# Refining an antibody Fv against a bacterial histidine triad protein

The target is a bacterial histidine triad nucleotide-binding protein. The site is a largely nonpolar patch formed by its N-terminal helix, the loop that follows and neighbouring loops.

Target sequence: MPSIFSKIIAGEIPSKKVYSDELVTAFWDINPQRAVHILIVPNKEIRTVSEVTAEDELMLGRMFTAARRIAEDLGIAQSGYRLIVNCGEHGGQEVPHVHMHLLGGESVGPMLKRKSAE

Starting Fv: VH: QVQLQESGPGLVKPSQTLSLTCSFSGFEDLSYYFTHGWIRQPSGKGLEWLAYIDYEGDTDYNPSLKSRLTISKDTSKNQVSLKITSVTAADTAVYFCARVLSGIIIYWGQGTLVTVSS VL: DIQMTQSTSSLSASVGDRVTITCRASQRIDDDLAWYQQKPGKAVKLLIYYADDLLSGVPSRFSGSGSGTDYTLTISSLQQEDFATYFCQQFEPDDWTFGQGTKLEIK

In silico complex, binder last:
Amino acid sequence: MPSIFSKIIAGEIPSKKVYSDELVTAFWDINPQRAVHILIVPNKEIRTVSEVTAEDELMLGRMFTAARRIAEDLGIAQSGYRLIVNCGEHGGQEVPHVHMHLLGGESVGPMLKRKSAE
Amino acid sequence: QVQLQESGPGLVKPSQTLSLTCSFSGFEDLSYYFTHGWIRQPSGKGLEWLAYIDYEGDTDYNPSLKSRLTISKDTSKNQVSLKITSVTAADTAVYFCARVLSGIIIYWGQGTLVTVSS
Amino acid sequence: DIQMTQSTSSLSASVGDRVTITCRASQRIDDDLAWYQQKPGKAVKLLIYYADDLLSGVPSRFSGSGSGTDYTLTISSLQQEDFATYFCQQFEPDDWTFGQGTKLEIK
Repeated sequence: MPSIFSKIIAGEIPSKKVYSDELVTAFWDINPQRAVHILIVPNKEIRTVSEVTAEDELMLGRMFTAARRIAEDLGIAQSGYRLIVNCGEHGGQEVPHVHMHLLGGESVGPMLKRKSAE
Repeated sequence: QVQLQESGPGLVKPSQTLSLTCSFSGFEDLSYYFTHGWIRQPSGKGLEWLAYIDYEGDTDYNPSLKSRLTISKDTSKNQVSLKITSVTAADTAVYFCARVLSGIIIYWGQGTLVTVSS
Repeated sequence: DIQMTQSTSSLSASVGDRVTITCRASQRIDDDLAWYQQKPGKAVKLLIYYADDLLSGVPSRFSGSGSGTDYTLTISSLQQEDFATYFCQQFEPDDWTFGQGTKLEIK
């Protein structure tokens, strides 16, 4: 079952794209959590990080070099940004297609919230 | 294939409530990101947004009609419904359901004609 | 709300012609504009989104352009199957409105 990201990559579902090459595609999240919130996805549909193999390494590396270029193009390279990849239910992965969040344009906050004291 | 099918009464008497249902079928992943809504087109006239409901259940209504409109969804049945109270001849139109991403209508239903007549 | 105006309600052209349909917004809309094709007896189809992005499967003779308040849909070489009504829609947050449509008739 093709993911929504595979349909976006194929042009079957609209997106606001910021980067595309033979290995990866990047576009704005429709519900941005920060001033900059980009999704960077491999064009190959891999459901979770647990399913990647050594043959995927060039593609996975391209996601990071794309992130660098996008951060420069959007003017957040100096201020900084966070890259997040979620895997599985406890990791908070919502789409069964490997993707990396690029968050910035404002402070992203602590890496994890402390558990609440009762 | 994503498919949208409107279901409605065809003929409604003035002052009654018009009830419409849209049934959706297709890939389950698409439902997590889509807004669903209703558009109408009176004979020989333009298109008018009526209401939409997002995947979290938040609703928005055409301000000129808001007091008469109720949109709801039943995720277990993959259905979105619209009610229009106190109908008049001015509510005679073809009614389309729509599947929407960020305001862009990706998929339209075939449309169902509703006539308001004594 | 933002009003969308298609100044031409009907347009006649011949197969092979270049056709341009215009759409004007009452205020700036930052390219949040889509074009749709409506044929009698057929479901309405999305053609173009974000002013100039062509949906996959739409023939390359269709294109969009414009910015700010003024937008156009162009058909570079009109085909028999392009006889339809075309309308624009802006989708700024919380304010979605349609143009009134332009009916393209083949001579």

All structures and binding changes here are computed, not measured. Numbering is sequential along each chain, with antibody residues marked heavy or light.

Initially, heavy Phe27, Leu30 and Tyr33 in CDR-H1 cover target Met1, Ile4, Ile30 and Val95. Target Pro14 sits among heavy Ile104 and Ile106 and light Tyr49 and Leu55, while light Ser56 makes a backbone-to-backbone hydrogen bond with target Gly11.

## Mutant 1

Heavy p.Tyr55Phe is predicted to spare affinity for the target. Removing the hydroxyl costs this CDR-H2 residue its hydrogen bond to target Asn31, though the ring still rests there. The bond seems dispensable, and the starting design remains the running best.

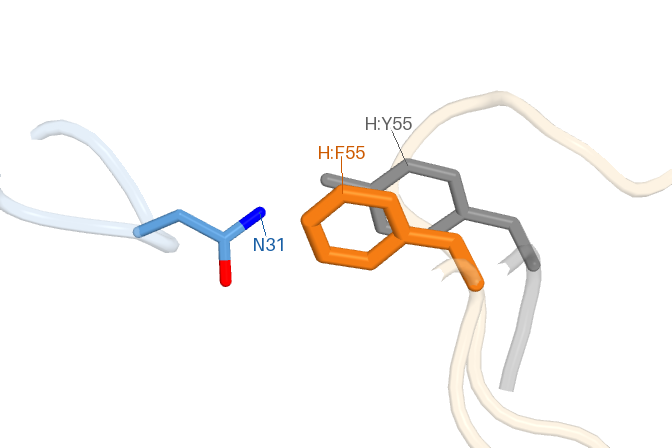
Heavy p.Tyr55Phe beside target Asn31, with the old side chain gray, the new one orange and the target blue. Each close-up shows one of several predicted models, with close polar atoms joined by dashes; the description keeps to bonds found in a majority of the models.

## Mutant 2

Next to the running best, the heavy p.Leu30Phe + p.Tyr32Trp variant is predicted to bind better. In CDR-H1, heavy Phe30 keeps the leucine's contact with target Ile4 and adds Val95. Heavy Trp32 reaches target Glu94, where the tyrosine had no lasting partner. The larger rings plausibly bury more surface, although their contributions are not separated here. Both are carried forward.

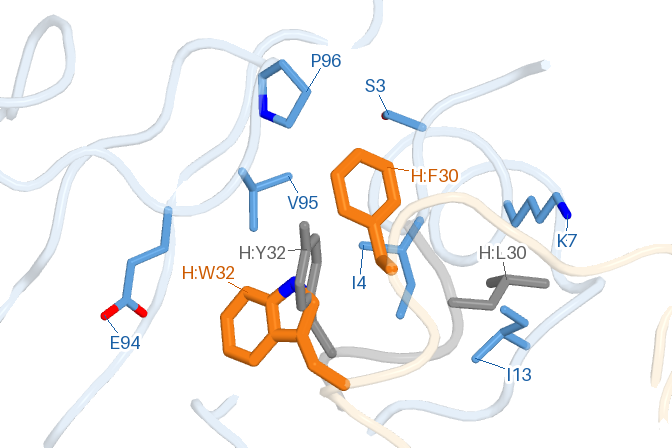
Heavy p.Leu30Phe + p.Tyr32Trp with target Ile4, Glu94 and Val95.

## Mutant 3

Heavy p.Tyr33Leu + light p.Asp30Gln + light p.Leu55Asn appears severely detrimental to modelled binding. Beforehand, heavy Tyr33 lies against target Ile30 and light Leu55 against target Glu12 and Pro14, while light Asp30 has no regular contact. The mutant cannot be placed reliably, so lost aromatic and aliphatic packing is only a likely cause.

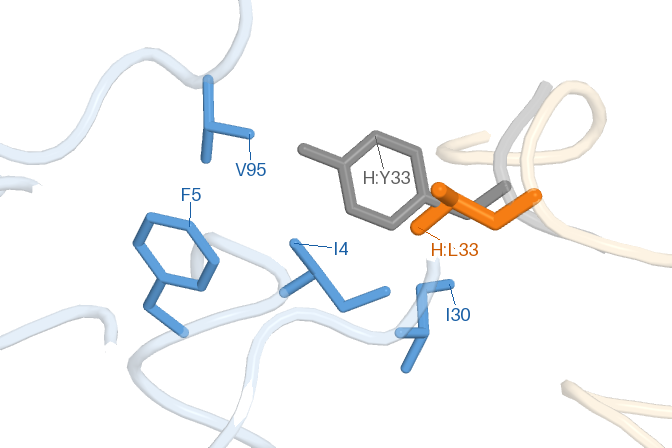
Heavy p.Tyr33Leu with target Ile4, Phe5, Ile30 and Val95.

## Mutant 4

Should heavy p.Tyr33Trp + p.Tyr55Asn be made, recognition is expected to continue essentially unaltered. The indole extends the tyrosine's contact with target Ile30 to Ile4, Phe5 and Val95, while heavy Asn55 gives up a marginal contact with target Asn31. This hydrophobic patch evidently accommodates a bigger aromatic, though a gain and a loss could be cancelling. Neither replacement is kept.

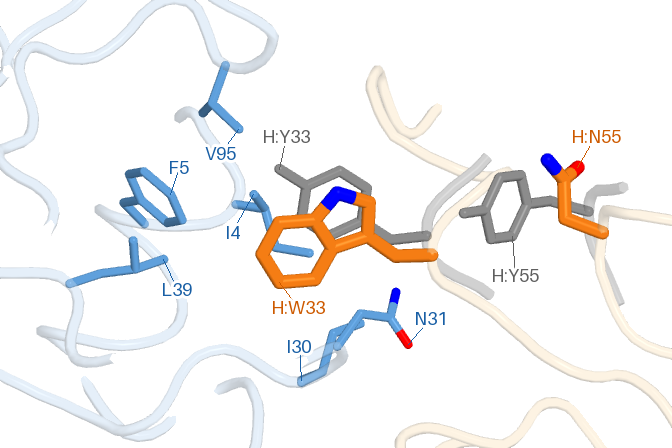
Heavy p.Tyr33Trp + p.Tyr55Asn with target Ile4, Phe5, Ile30, Asn31 and Val95.

## Mutant 5

Carrying heavy p.Tyr33Lys + heavy p.Ser102Tyr + light p.Tyr49Met, the Fv forms a far weaker predicted interaction than the running best. It loses the rings that meet target Ile30 and Pro14, and adds bulk where heavy Ser102 grazes target Ile30. Lysine would suit this greasy surface poorly, but no dependable bound structure emerges, and any of the replacements could be responsible.

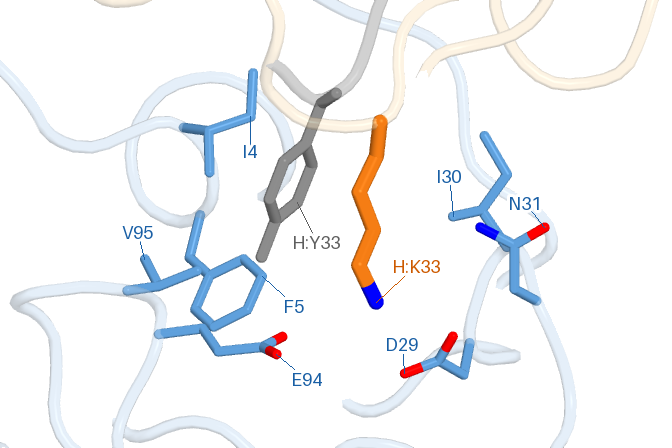
Heavy p.Tyr33Lys with target Ile4, Phe5, Ile30 and Val95.

## Mutant 6

Heavy p.Tyr55Pro + heavy p.Ser102Arg + light p.Tyr49Leu badly compromises predicted affinity. Heavy Tyr55 and Ser102 only brush target Asn31 and Ile30, whereas light Tyr49, a framework residue, leans on target Pro14. The new contacts are uncertain. As in mutant 5, light Tyr49 goes and heavy 102 grows, making both suspects, and proline may also distort CDR-H2.

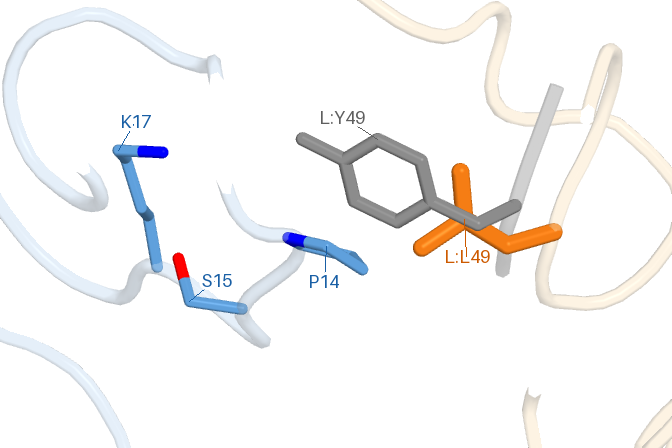
Light p.Tyr49Leu with target Pro14, Ser15 and Lys17.

## Mutant 7

Compared with the running best, the light p.Tyr50Arg + p.Leu55Glu variant is computed to bind far worse. In CDR-L2, light Tyr50 covers target Ser15 and Lys16, and light Leu55 covers target Glu12 and Pro14. No convincing binding mode survives. My inference is that each replacement swaps useful packing for a charge near a like charge on the target.

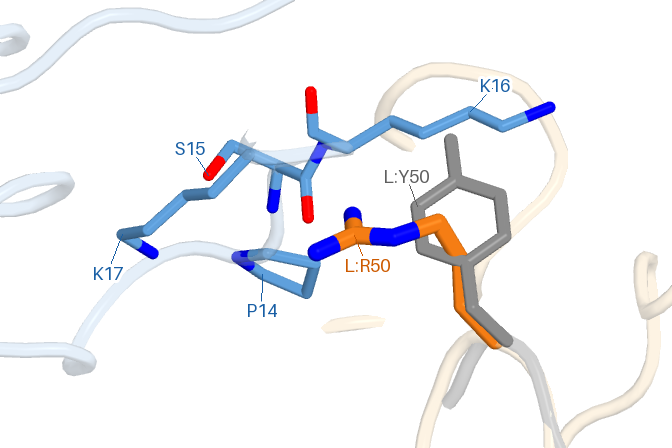
Light p.Tyr50Arg, overlaid on the earlier design's pose, with target Pro14, Ser15, Lys16 and Lys17.

## Mutant 8

Heavy p.Phe30Met + heavy p.Ile104Leu + light p.Tyr50His looks detrimental to predicted binding. Heavy Met30 lets go of target Ile4 and Val95, while heavy Leu104 still meets target Pro14. Light His50 only skims target Ser15 and Lys16, which the tyrosine covered. The smaller ring may account for some of the loss, but it is not tested alone.

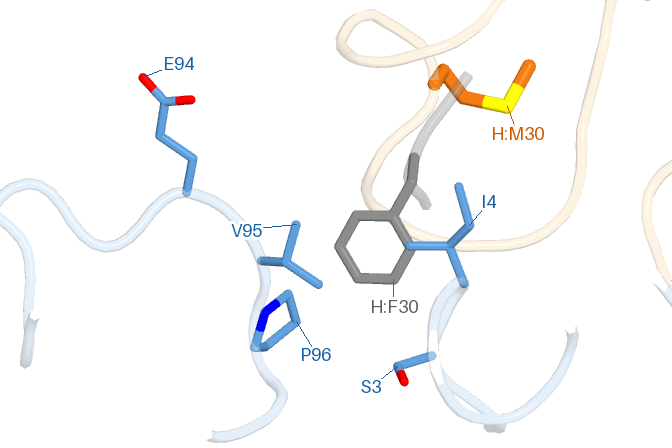
Heavy p.Phe30Met with target Ile4, Glu94 and Val95.

## Mutant 9

If heavy p.Phe30Asn is made, recognition is predicted to stay about the same. Packing against target Ile4 and Val95 gives way to a glancing contact with Glu94. That so little changes suggests the ring is optional, and points tentatively to heavy Trp32 for the gain in mutant 2. The running best keeps heavy Phe30.

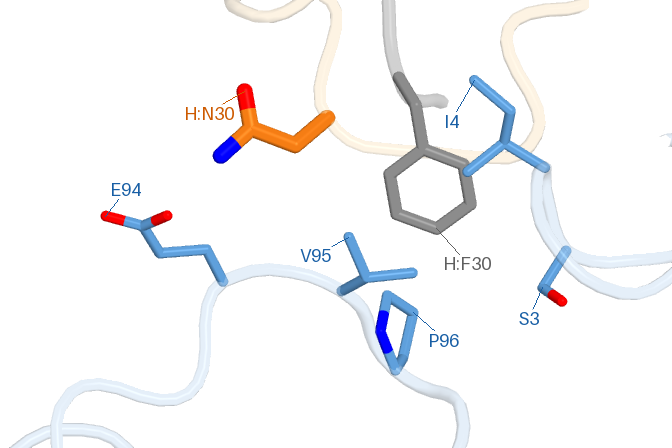
Heavy p.Phe30Asn with target Ile4, Glu94 and Val95.

## Mutant 10

With heavy p.Leu101Val, the Fv forms a stronger modelled interaction than the running best. The CDR-H3 leucine presses on target Ile30, whereas valine lightly touches Ile13, Pro14 and Ile30. Meanwhile heavy Phe30, Trp32 and Tyr33 gain target Lys7, Val95 and Ile8 respectively, and heavy Phe34 loses target Ile4. The shorter side chain probably lets CDR-H1 settle more snugly. This becomes the running best.

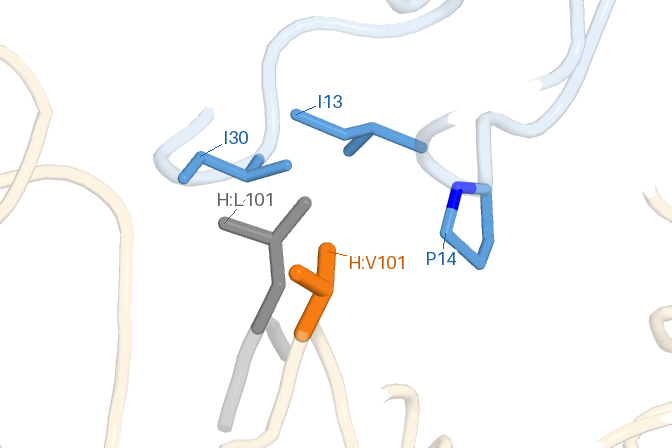
Heavy p.Leu101Val with target Ile13, Pro14 and Ile30.

## Mutant 11

Heavy p.Asp60Lys + heavy p.Ile106Asp + light p.Asp95Asn boosts predicted affinity. Only heavy 106 steadily touches the target, meeting Pro14 as either isoleucine or aspartate. Heavy Tyr33 gains a hydrogen bond to that proline's backbone, and heavy Val101 and light Leu55 now sit against it too. A better fit there may explain the gain, though the contacts do not show which charge change produces it. All three are carried forward.

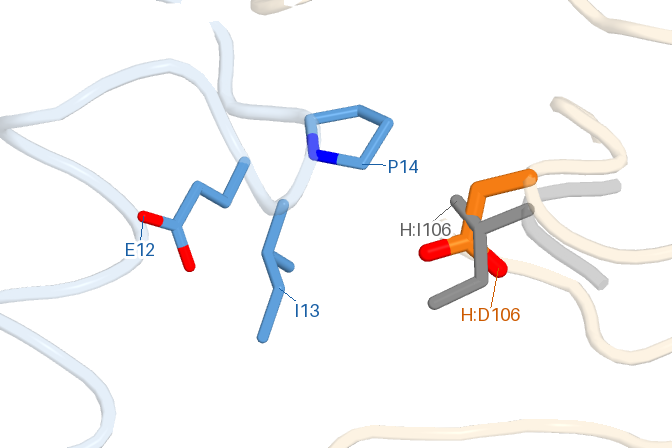
Heavy p.Ile106Asp with target Glu12, Ile13 and Pro14.

## Mutant 12

Beside the running best, the heavy p.Glu28Ser + light p.Pro93Ser variant is expected to bind about equally well. Neither position, in CDR-H1 and CDR-L3 respectively, engages the target consistently before or after. The running best stands.

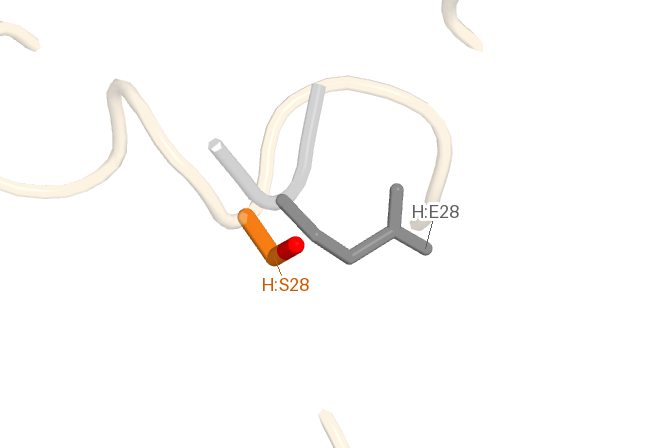
Heavy p.Glu28Ser, with no target residue near enough to draw.

## Mutant 13

Heavy p.Phe30Ser + p.Arg99Leu appears detrimental to computed binding. Heavy Ser30 retains target Ile4 but loses Lys7, and heavy Leu99 in CDR-H3 drops the arginine's faint contact with target Ile13. A new contact between heavy Trp32 and target Ile30 does not compensate. Since heavy 30 tolerates asparagine in mutant 9, I suspect the arginine matters, perhaps by supporting its loop.

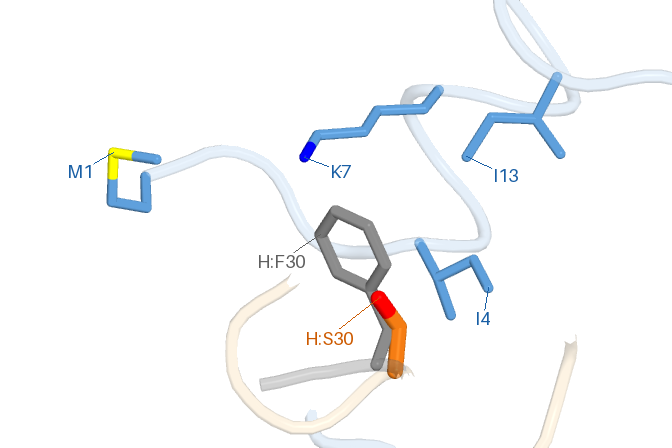
Heavy p.Phe30Ser with target Met1, Ile4, Lys7 and Ile13.

## Mutant 14

Should heavy p.Phe30Tyr + p.Lys60Leu be made, predicted recognition continues much as before. Heavy Tyr30 holds target Ile4 but not Lys7, heavy Trp32 picks up target Ile30, and heavy 60 in CDR-H2 stays off the interface. Neither the target Lys7 contact nor a positive charge at heavy 60 seems essential. The pair is not adopted.

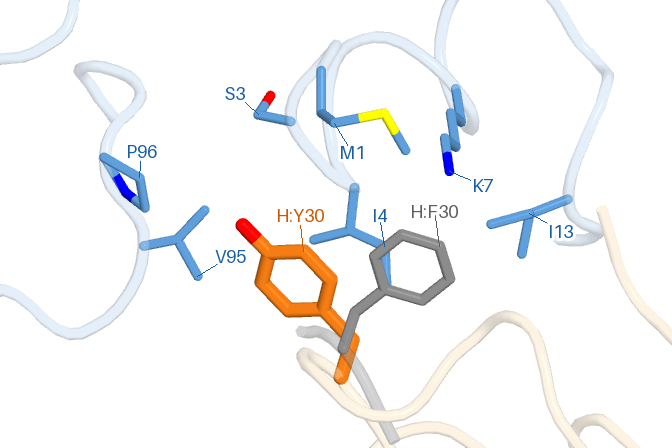
Heavy p.Phe30Tyr with target Ile4, Lys7, Ile13 and Val95.

## What the target wants

The overall best is mutant 11, predicted to bind far better than the start through a confidently modelled interface. It carries heavy p.Leu30Phe + p.Tyr32Trp + p.Asp60Lys + p.Leu101Val + p.Ile106Asp and light p.Asp95Asn.

Final Fv: VH: QVQLQESGPGLVKPSQTLSLTCSFSGFEDFSWYFTHGWIRQPSGKGLEWLAYIDYEGDTKYNPSLKSRLTISKDTSKNQVSLKITSVTAADTAVYFCARVVSGIIDYWGQGTLVTVSS VL: DIQMTQSTSSLSASVGDRVTITCRASQRIDDDLAWYQQKPGKAVKLLIYYADDLLSGVPSRFSGSGSGTDYTLTISSLQQEDFATYFCQQFEPDNWTFGQGTKLEIK

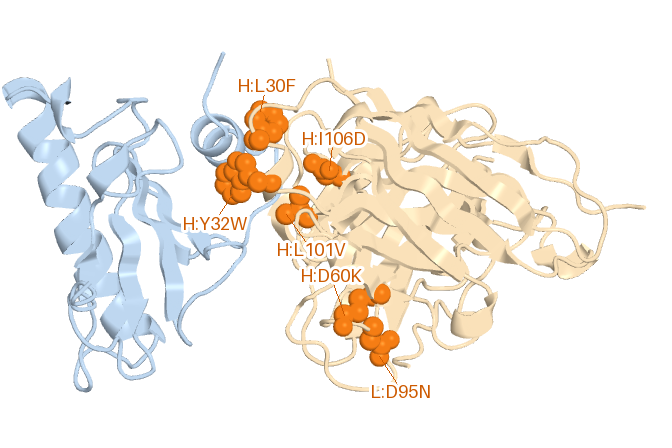
The final complex, with the target pale blue, the Fv pale orange and side chains that differ from the start as orange spheres.

The predictions favor enclosing target Pro14 with light Tyr49, aliphatic side chains at light 55 and heavy 104, and a compact valine at heavy 101, with aspartate accepted at heavy 106. Alongside, light Tyr50 covers target Ser15 and Lys16, and light Ser56 keeps its backbone bond to target Gly11.

They also favor aromatics in CDR-H1: heavy Trp32 on target Val95, heavy Phe34 on target Ile13, and heavy Tyr33 among target Ile4, Ile8, Ile13 and Ile30, hydrogen-bonded to the Pro14 backbone. Heavy 30 and 55 are more forgiving.

The apparent things to avoid are a nonaromatic heavy 33, bulk at heavy 102, a polar light 55, and losing light Tyr49, light Tyr50 or heavy Arg99. Each of these warnings rests on combined replacements, so none is established alone.